The target was a DUF3592 domain-containing protein from Pseudomonas.

Target sequence: MSDAWKIIGFLLVAAASIYYARVHTEIEQDWPRTQAVVTGMKVTSSKDRRDRREYTATLLYSYEANGTHHSAVNLSTPFSRESSAEDAARRYPVGTKLEIAYDPERPDRSHVVQPGFSSAIQL

Starting antibody Fv, with its heavy chain (HC) and light chain (LC) each numbered sequentially: VH: QVQLVQSGAEVKKPGSSVKVSCKASGGTLDNYLVSWVRQAPGQGLEYLGYIIPVYDTTNYNEKFKGRVTITADKSTSTAYMELSSLRSEDTAVYYCARTPPVYYPGDIDELVWGQGTMVTVSS VL: DVVMTQSPLSLPVTLGQPASISCRSSQSIDPRNPFNDLNWFQQRPGQSPRRLIYKISDRDSGVPDRFSGSGSGTDFTLKISRVEAEDVGVYYCMQELIFIWTFGQGTKLEIK

Predicted starting complex, target first:
Amino acid sequence: MSDAWKIIGFLLVAAASIYYARVHTEIEQDWPRTQAVVTGMKVTSSKDRRDRREYTATLLYSYEANGTHHSAVNLSTPFSRESSAEDAARRYPVGTKLEIAYDPERPDRSHVVQPGFSSAIQL
Amino acid sequence: QVQLVQSGAEVKKPGSSVKVSCKASGGTLDNYLVSWVRQAPGQGLEYLGYIIPVYDTTNYNEKFKGRVTITADKSTSTAYMELSSLRSEDTAVYYCARTPPVYYPGDIDELVWGQGTMVTVSS
Amino acid sequence: DVVMTQSPLSLPVTLGQPASISCRSSQSIDPRNPFNDLNWFQQRPGQSPRRLIYKISDRDSGVPDRFSGSGSGTDFTLKISRVEAEDVGVYYCMQELIFIWTFGQGTKLEIK
Repeated sequence: MSDAWKIIGFLLVAAASIYYARVHTEIEQDWPRTQAVVTGMKVTSSKDRRDRREYTATLLYSYEANGTHHSAVNLSTPFSRESSAEDAARRYPVGTKLEIAYDPERPDRSHVVQPGFSSAIQL
Repeated sequence: QVQLVQSGAEVKKPGSSVKVSCKASGGTLDNYLVSWVRQAPGQGLEYLGYIIPVYDTTNYNEKFKGRVTITADKSTSTAYMELSSLRSEDTAVYYCARTPPVYYPGDIDELVWGQGTMVTVSS
Repeated sequence: DVVMTQSPLSLPVTLGQPASISCRSSQSIDPRNPFNDLNWFQQRPGQSPRRLIYKISDRDSGVPDRFSGSGSGTDFTLKISRVEAEDVGVYYCMQELIFIWTFGQGTKLEIK
């Protein structure tokens, strides 16, 4: 029993690590960090390439970098169930503080440091 | 089915203020985005601002430079838009609109408009 | 500042013929981002505006399928496959960016 839990925990951590690395292949590892505040969250649905319904939580946040105010959007991983996307969204109510990394050359480009909201898109 | 019922037409003198109400019938405004838009005779639509009553969060079009105040009374499901220091160019039909909640799971995205309130500013 | 530019501003159309209205935004619109959205509105004479299209191409509830939206990036189009008498009015594109609305100038659709 305890060995099964350790194996499951390791596989979940390994899967999360692999996913994080793949999503961040284009993001510089040494970007400066700052605190952001959640200013919006939406759960939406779409269809994937196989015409299956998927659900995405989209996180809107704001921060100050280089003396100027910015807003940015990050998407969650896609979920097969709406309730899973809603659970992800509920972890970040409006007003929640979170850590982000921003591009020092373009401070309007940023991503959330915590896993789960890993796809940055331009506003 | 929600309806937005606005207050009646008003005739105002330059320099005075007007406060237009927008009441939800058959629903609520609390966790919705309530936006205000105006339309001068023969002209297009112009955004004034919004409120999210549950968070008491507002935004105003900078063009109006602090002349617009948007409020809400949750107990009566009524939003208000007040425009001060009226000028003849403020003569317009003023609309409220209720848009989907900031956090909405699912597919349905409902937008409801008020019937409009004519405000005439004349000396 | 976001600017939305519509063309044409006046559109006379024969009943039963197609109509097409263009909208250009000063900033790109990514359809994956629900906080940056492209909408189309219809305003019939003497009435409040009515949303026809949201998310570039999704018809709002009760909107006939003769209305369609398309486009990407900065260029968007509203099409009416067969114009009916009830379609007379002014059509607006609108960008919603972080809850802030920016309307185009409007296109007045009239029957010849």

All structures and changes in binding were computed, and none was measured.

## Variant 1: HC Y103→H

HC Y103, in CDR-H3, only grazed target M41. With Y103→H, predicted affinity fell, and the starting design remained the incumbent. The histidine rested against target K42, but this contact apparently did not make up for losing the larger ring.

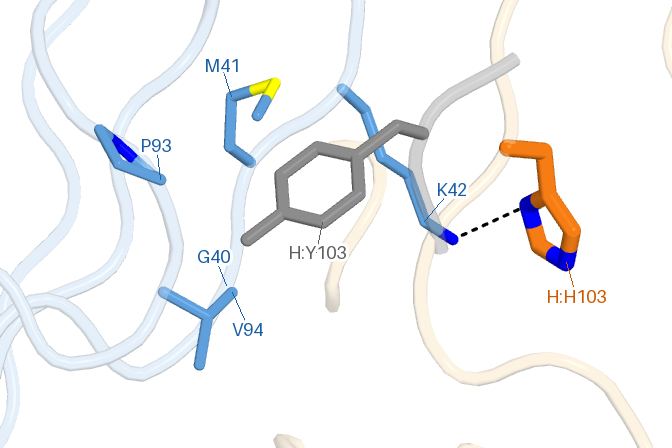
HC Y103→H is shown with the old side chain in gray, the new one in orange, and target residues including M41 and K42 in blue. The close-ups each come from a single predicted structure, whose polar contacts are dashed; the text follows the consensus of the predictions, so the two can differ.

## Variant 2: LC F35→H

LC F35, in CDR-L1, lay across target strand residues G40, M41, K42, T58 and L60. The sequence containing F35→H was predicted to bind far more loosely. No reliable complex emerged, perhaps because a smaller, more polar ring covered this patch poorly.

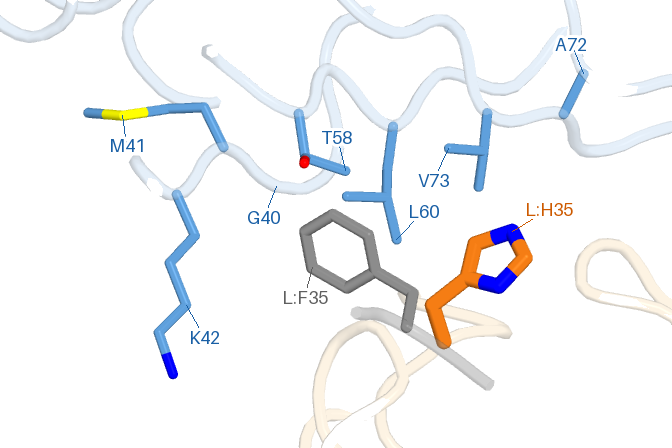
LC F35→H is shown with target G40, M41, K42, T58 and L60.

## Variant 3: LC D30→Q

LC D30, also in CDR-L1, made marginal contact with target I121. The model indicated that D30→Q greatly weakened the interface. Glutamine removed a negative charge and merely brushed target Q122; the contacts did not explain so large a loss.

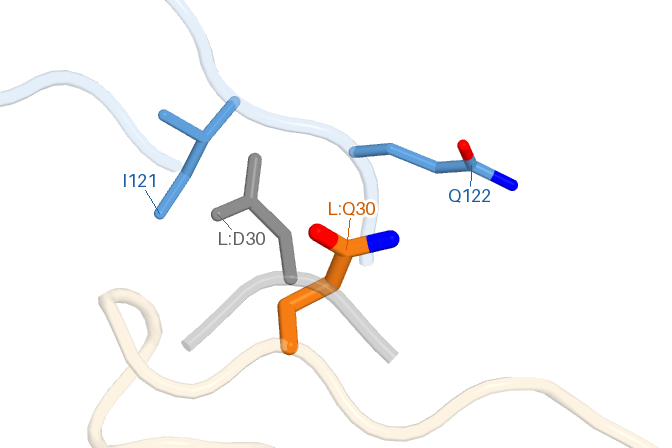
LC D30→Q is shown with target I121 and Q122.

## Variant 4: HC V102→T/LC N33→L

HC V102 in CDR-H3 skimmed target G40 and M41, while LC N33 in CDR-L1 sat against target V73 and I121. The pair amounted to a severe downgrade in predicted binding. The antibody could not be placed with confidence, and the effects of adding a hydroxyl and removing an amide could not be separated.

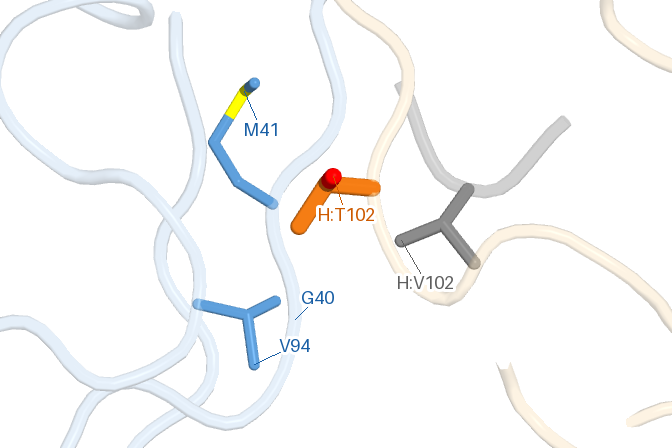
HC V102→T is shown with target G40, M41 and V94.

## Variant 5: LC D30→S/N33→P

Both original residues lay by target I121, with LC N33 also contacting target V73. With D30→S/N33→P, computed affinity dropped sharply. No dependable binding geometry was found. Proline restricts the backbone and may have distorted CDR-L1, although serine could also have contributed.

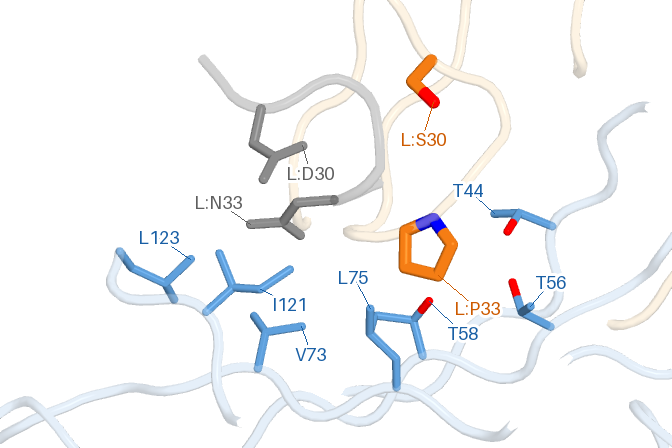
LC D30→S/N33→P is shown with target residues including V73 and I121.

## Variant 6: LC N33→R/P34→Q

LC N33 met target V73 and I121, and its neighbor LC P34 pressed against target K42, T44 and T58. The sequence containing N33→R/P34→Q was expected to bind much more loosely. Its placement was uncertain. A long, charged arginine, the loss of proline's rigidity, or both may have disturbed the loop's fit.

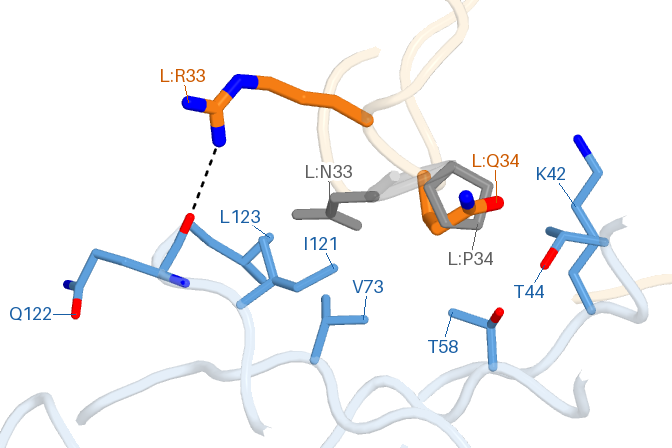
LC N33→R/P34→Q is shown with target K42, T44, T58, V73 and I121.

## Variant 7: HC L111→I

HC L111, in CDR-H3, had no persistent contact with the target. According to the model, L111→I left the interface about as strong as before, and the mutation was not kept. Isoleucine likewise made no lasting contact, consistent with a conservative exchange outside the interface. Elsewhere, HC Y55 came to touch target G95, without evident benefit.

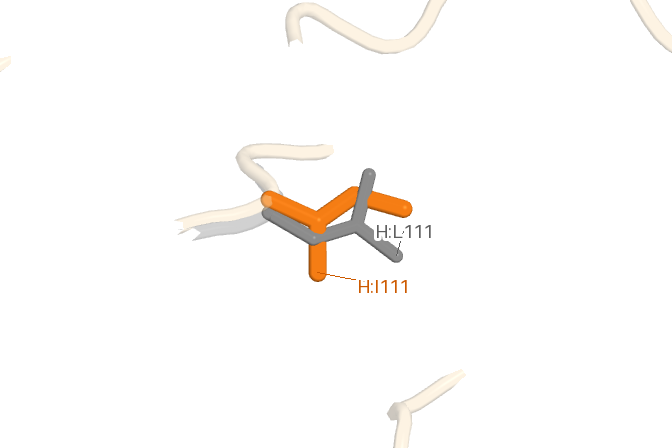
HC L111→I is shown with the old binder overlaid on the new pose and no target residue near enough to draw.

## Variant 8: HC G106→Y/LC P34→Q

The backbone of HC G106, in CDR-H3, hydrogen-bonded to E82 in a target helix, while LC P34 met target K42, T44 and T58. Together the mutations were a major downgrade to modelled binding. No credible arrangement was obtained. Glycine and proline both have unusual backbone preferences, so either replacement could have reshaped its loop.

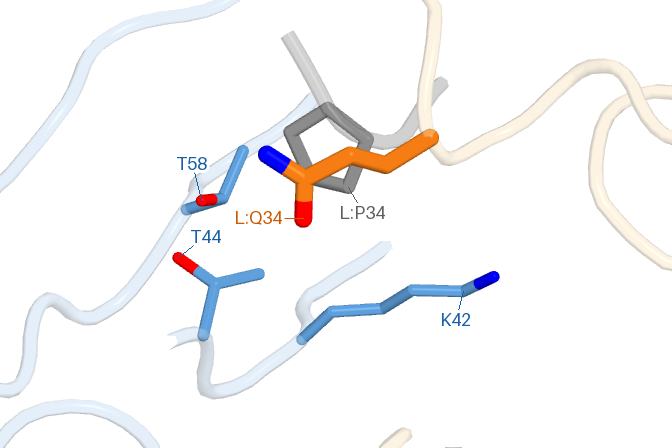
LC P34→Q is shown with target K42, T44 and T58.

## Variant 9: LC P34→E

Here only the proline facing target K42, T44 and T58 was replaced. With P34→E, predicted affinity fell steeply. Glutamate might in principle have paired with the lysine, but no reliable complex supported that idea. The result suggested that proline's compact ring and constrained backbone mattered, in keeping with both variants carrying glutamine there.

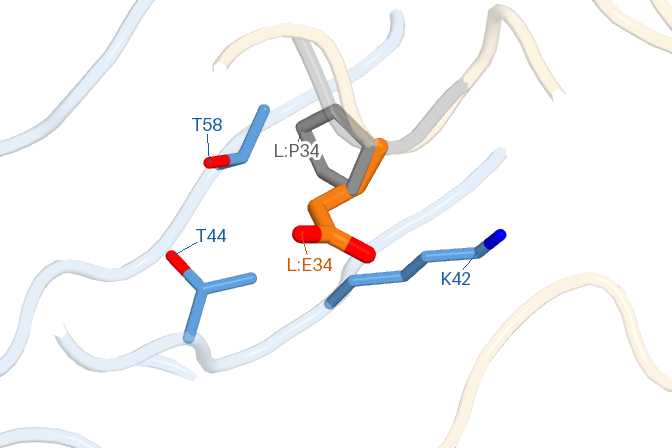
LC P34→E is shown with target K42, T44 and T58.

## Variant 10: LC N33→L

The asparagine against target V73 and I121 was now mutated alone. The sequence containing N33→L was computed to bind far more loosely and had no well-defined position on the target. This mutation was therefore sufficient for a loss like that of variant 4, leaving the effect of HC V102→T unknown. Despite its nonpolar neighbors, the position seemed to need asparagine's shape or hydrogen bonding.

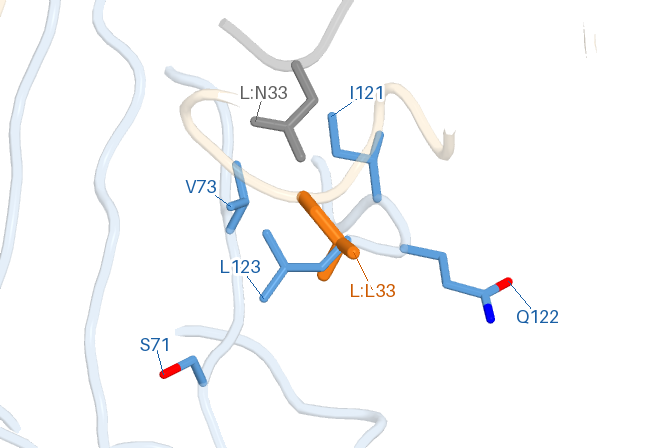
LC N33→L is overlaid on the earlier design's pose, near target V73, I121 and Q122.

## Variant 11: LC N33→W/P34→W

These two residues together spanned target K42, T44, T58, V73 and I121. The model indicated that N33→W/P34→W weakened the interface severely, so the starting design was still the incumbent. No trustworthy contacts could be assigned. Adjacent tryptophans were plausibly too bulky for this part of the loop.

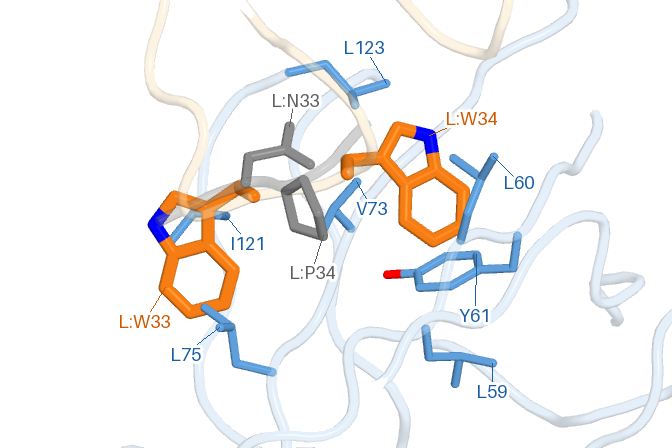
LC N33→W/P34→W is overlaid on the earlier design's pose, near target L60, V73, L75 and I121.

## Variant 12: LC D30→F

LC D30 had only a glancing contact with target I121. D30→F proved an upgrade to predicted binding, and this variant became the incumbent. Phenylalanine lay against target Q122, and LC N33 gained a hydrogen bond to that residue's backbone. The ring may have steadied the target's terminal segment. Charge removal alone was an unlikely explanation, since glutamine had fared badly.

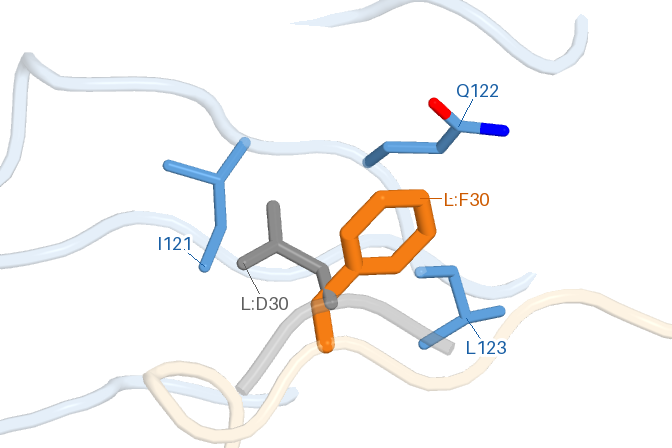
LC D30→F is shown with target I121, Q122 and L123.

## Variant 13: HC Y103→Q/LC I98→L

In the new incumbent, HC Y103 contacted target V43 and E86 and hydrogen-bonded to the latter. LC I98, in CDR-L3, touched target L60 and L123. With both mutations, computed affinity rose, and they joined LC D30→F in the incumbent.

HC Q103 formed backbone-to-backbone hydrogen bonds with target M41 and V43, while LC L98 met target L60 and S71. In CDR-H2, HC I52 gained contacts with target T39 and V94, and HC Y55 hydrogen-bonded to the backbone of V94. Glutamine may have let CDR-H3 align with the target strand in a way histidine had not, but neither mutation could be credited alone.

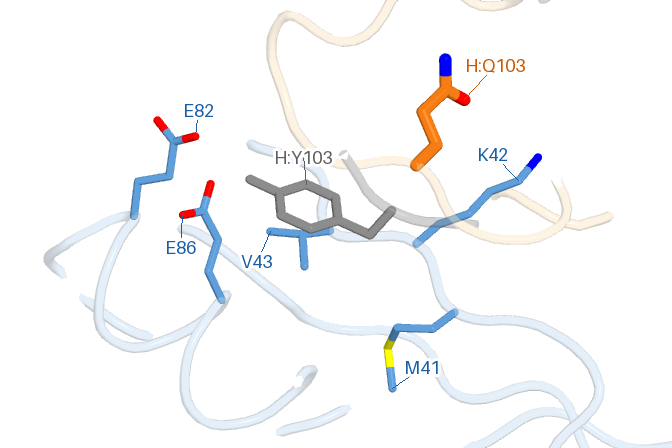
HC Y103→Q is shown with target M41, K42, V43, E82 and E86.

## Variant 14: LC F30→D

By this stage, LC F30 only brushed target Q122 and L123. The sequence containing the reversion F30→D was predicted to bind about as tightly, and the incumbent kept phenylalanine. Aspartate made no consistent target contact. The ring's earlier advantage apparently depended on context, perhaps fading once the HC loops engaged more fully.

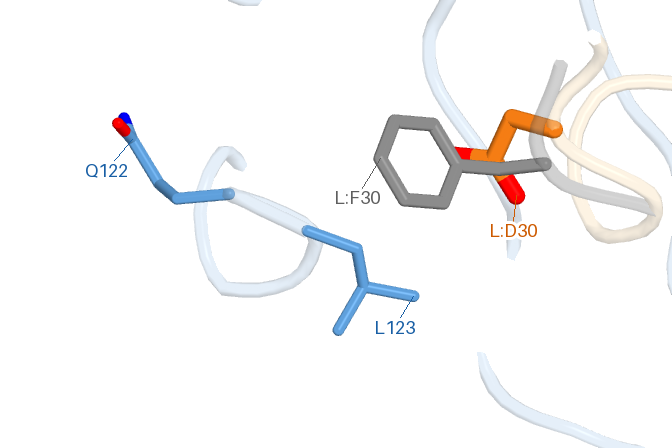
LC F30→D is shown with target Q122 and L123.

## Variant 15: HC Y55→H/LC F35→P

HC Y55 rested on target V94 and G95 and hydrogen-bonded to the V94 backbone. LC F35 covered target G40, M41, K42, T58, L60 and V73. In the model, the paired mutations greatly weakened the interface, and the incumbent stood. No convincing complex remained. Loss of the phenyl ring was a plausible cause, given variant 2, although the shorter histidine at HC 55 may also have mattered.

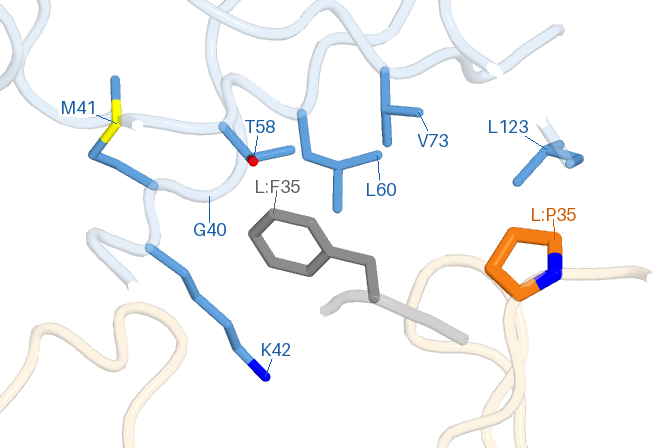
LC F35→P is overlaid on the earlier design's pose, near target G40, M41, K42, T58, L60 and V73.

## The resulting design

The best design was variant 13, carrying HC Y103→Q/LC D30→F/LC I98→L. Its predicted binding was far better than that of the start, and its interface was modelled with confidence.

Final sequence: VH: QVQLVQSGAEVKKPGSSVKVSCKASGGTLDNYLVSWVRQAPGQGLEYLGYIIPVYDTTNYNEKFKGRVTITADKSTSTAYMELSSLRSEDTAVYYCARTPPVQYPGDIDELVWGQGTMVTVSS VL: DVVMTQSPLSLPVTLGQPASISCRSSQSIFPRNPFNDLNWFQQRPGQSPRRLIYKISDRDSGVPDRFSGSGSGTDFTLKISRVEAEDVGVYYCMQELLFIWTFGQGTKLEIK

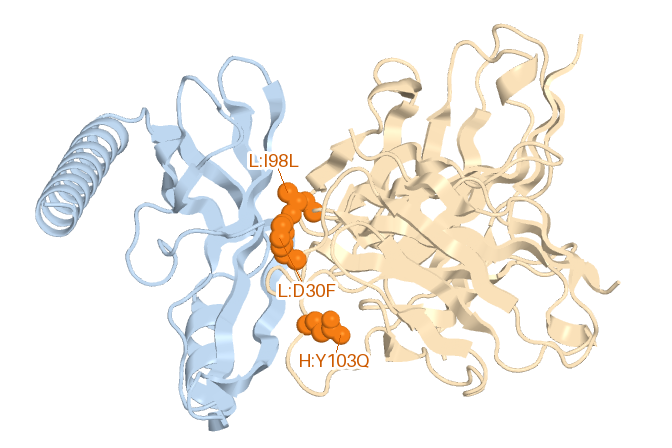
The final complex is shown with the target in pale blue, the binder in pale orange, and side chains that differ from the start as orange spheres.

The predictions favored a binder that covered the target's strands with nonpolar side chains: an aromatic phenylalanine at LC 35 and a rigid proline at LC 34, supported by LC L98 and F99 around target L60. They also favored a small, polar asparagine at LC 33. LC 30 accepted phenylalanine or aspartate in the final context.

In the favored HC arrangement, P101 and Q103 paired with the target backbone at M41, and Q103 also at V43. HC Y104 and P105 set their rings against target V43 and the helix bearing E82, E86 and A89, while aliphatic HC I52 and aromatic HC Y55 met target V94.

The predictions argued against histidine at HC 103, glutamine at LC 30 and, above all, changes to LC N33, P34 or F35: every variant that altered this stretch was expected to bind far more weakly.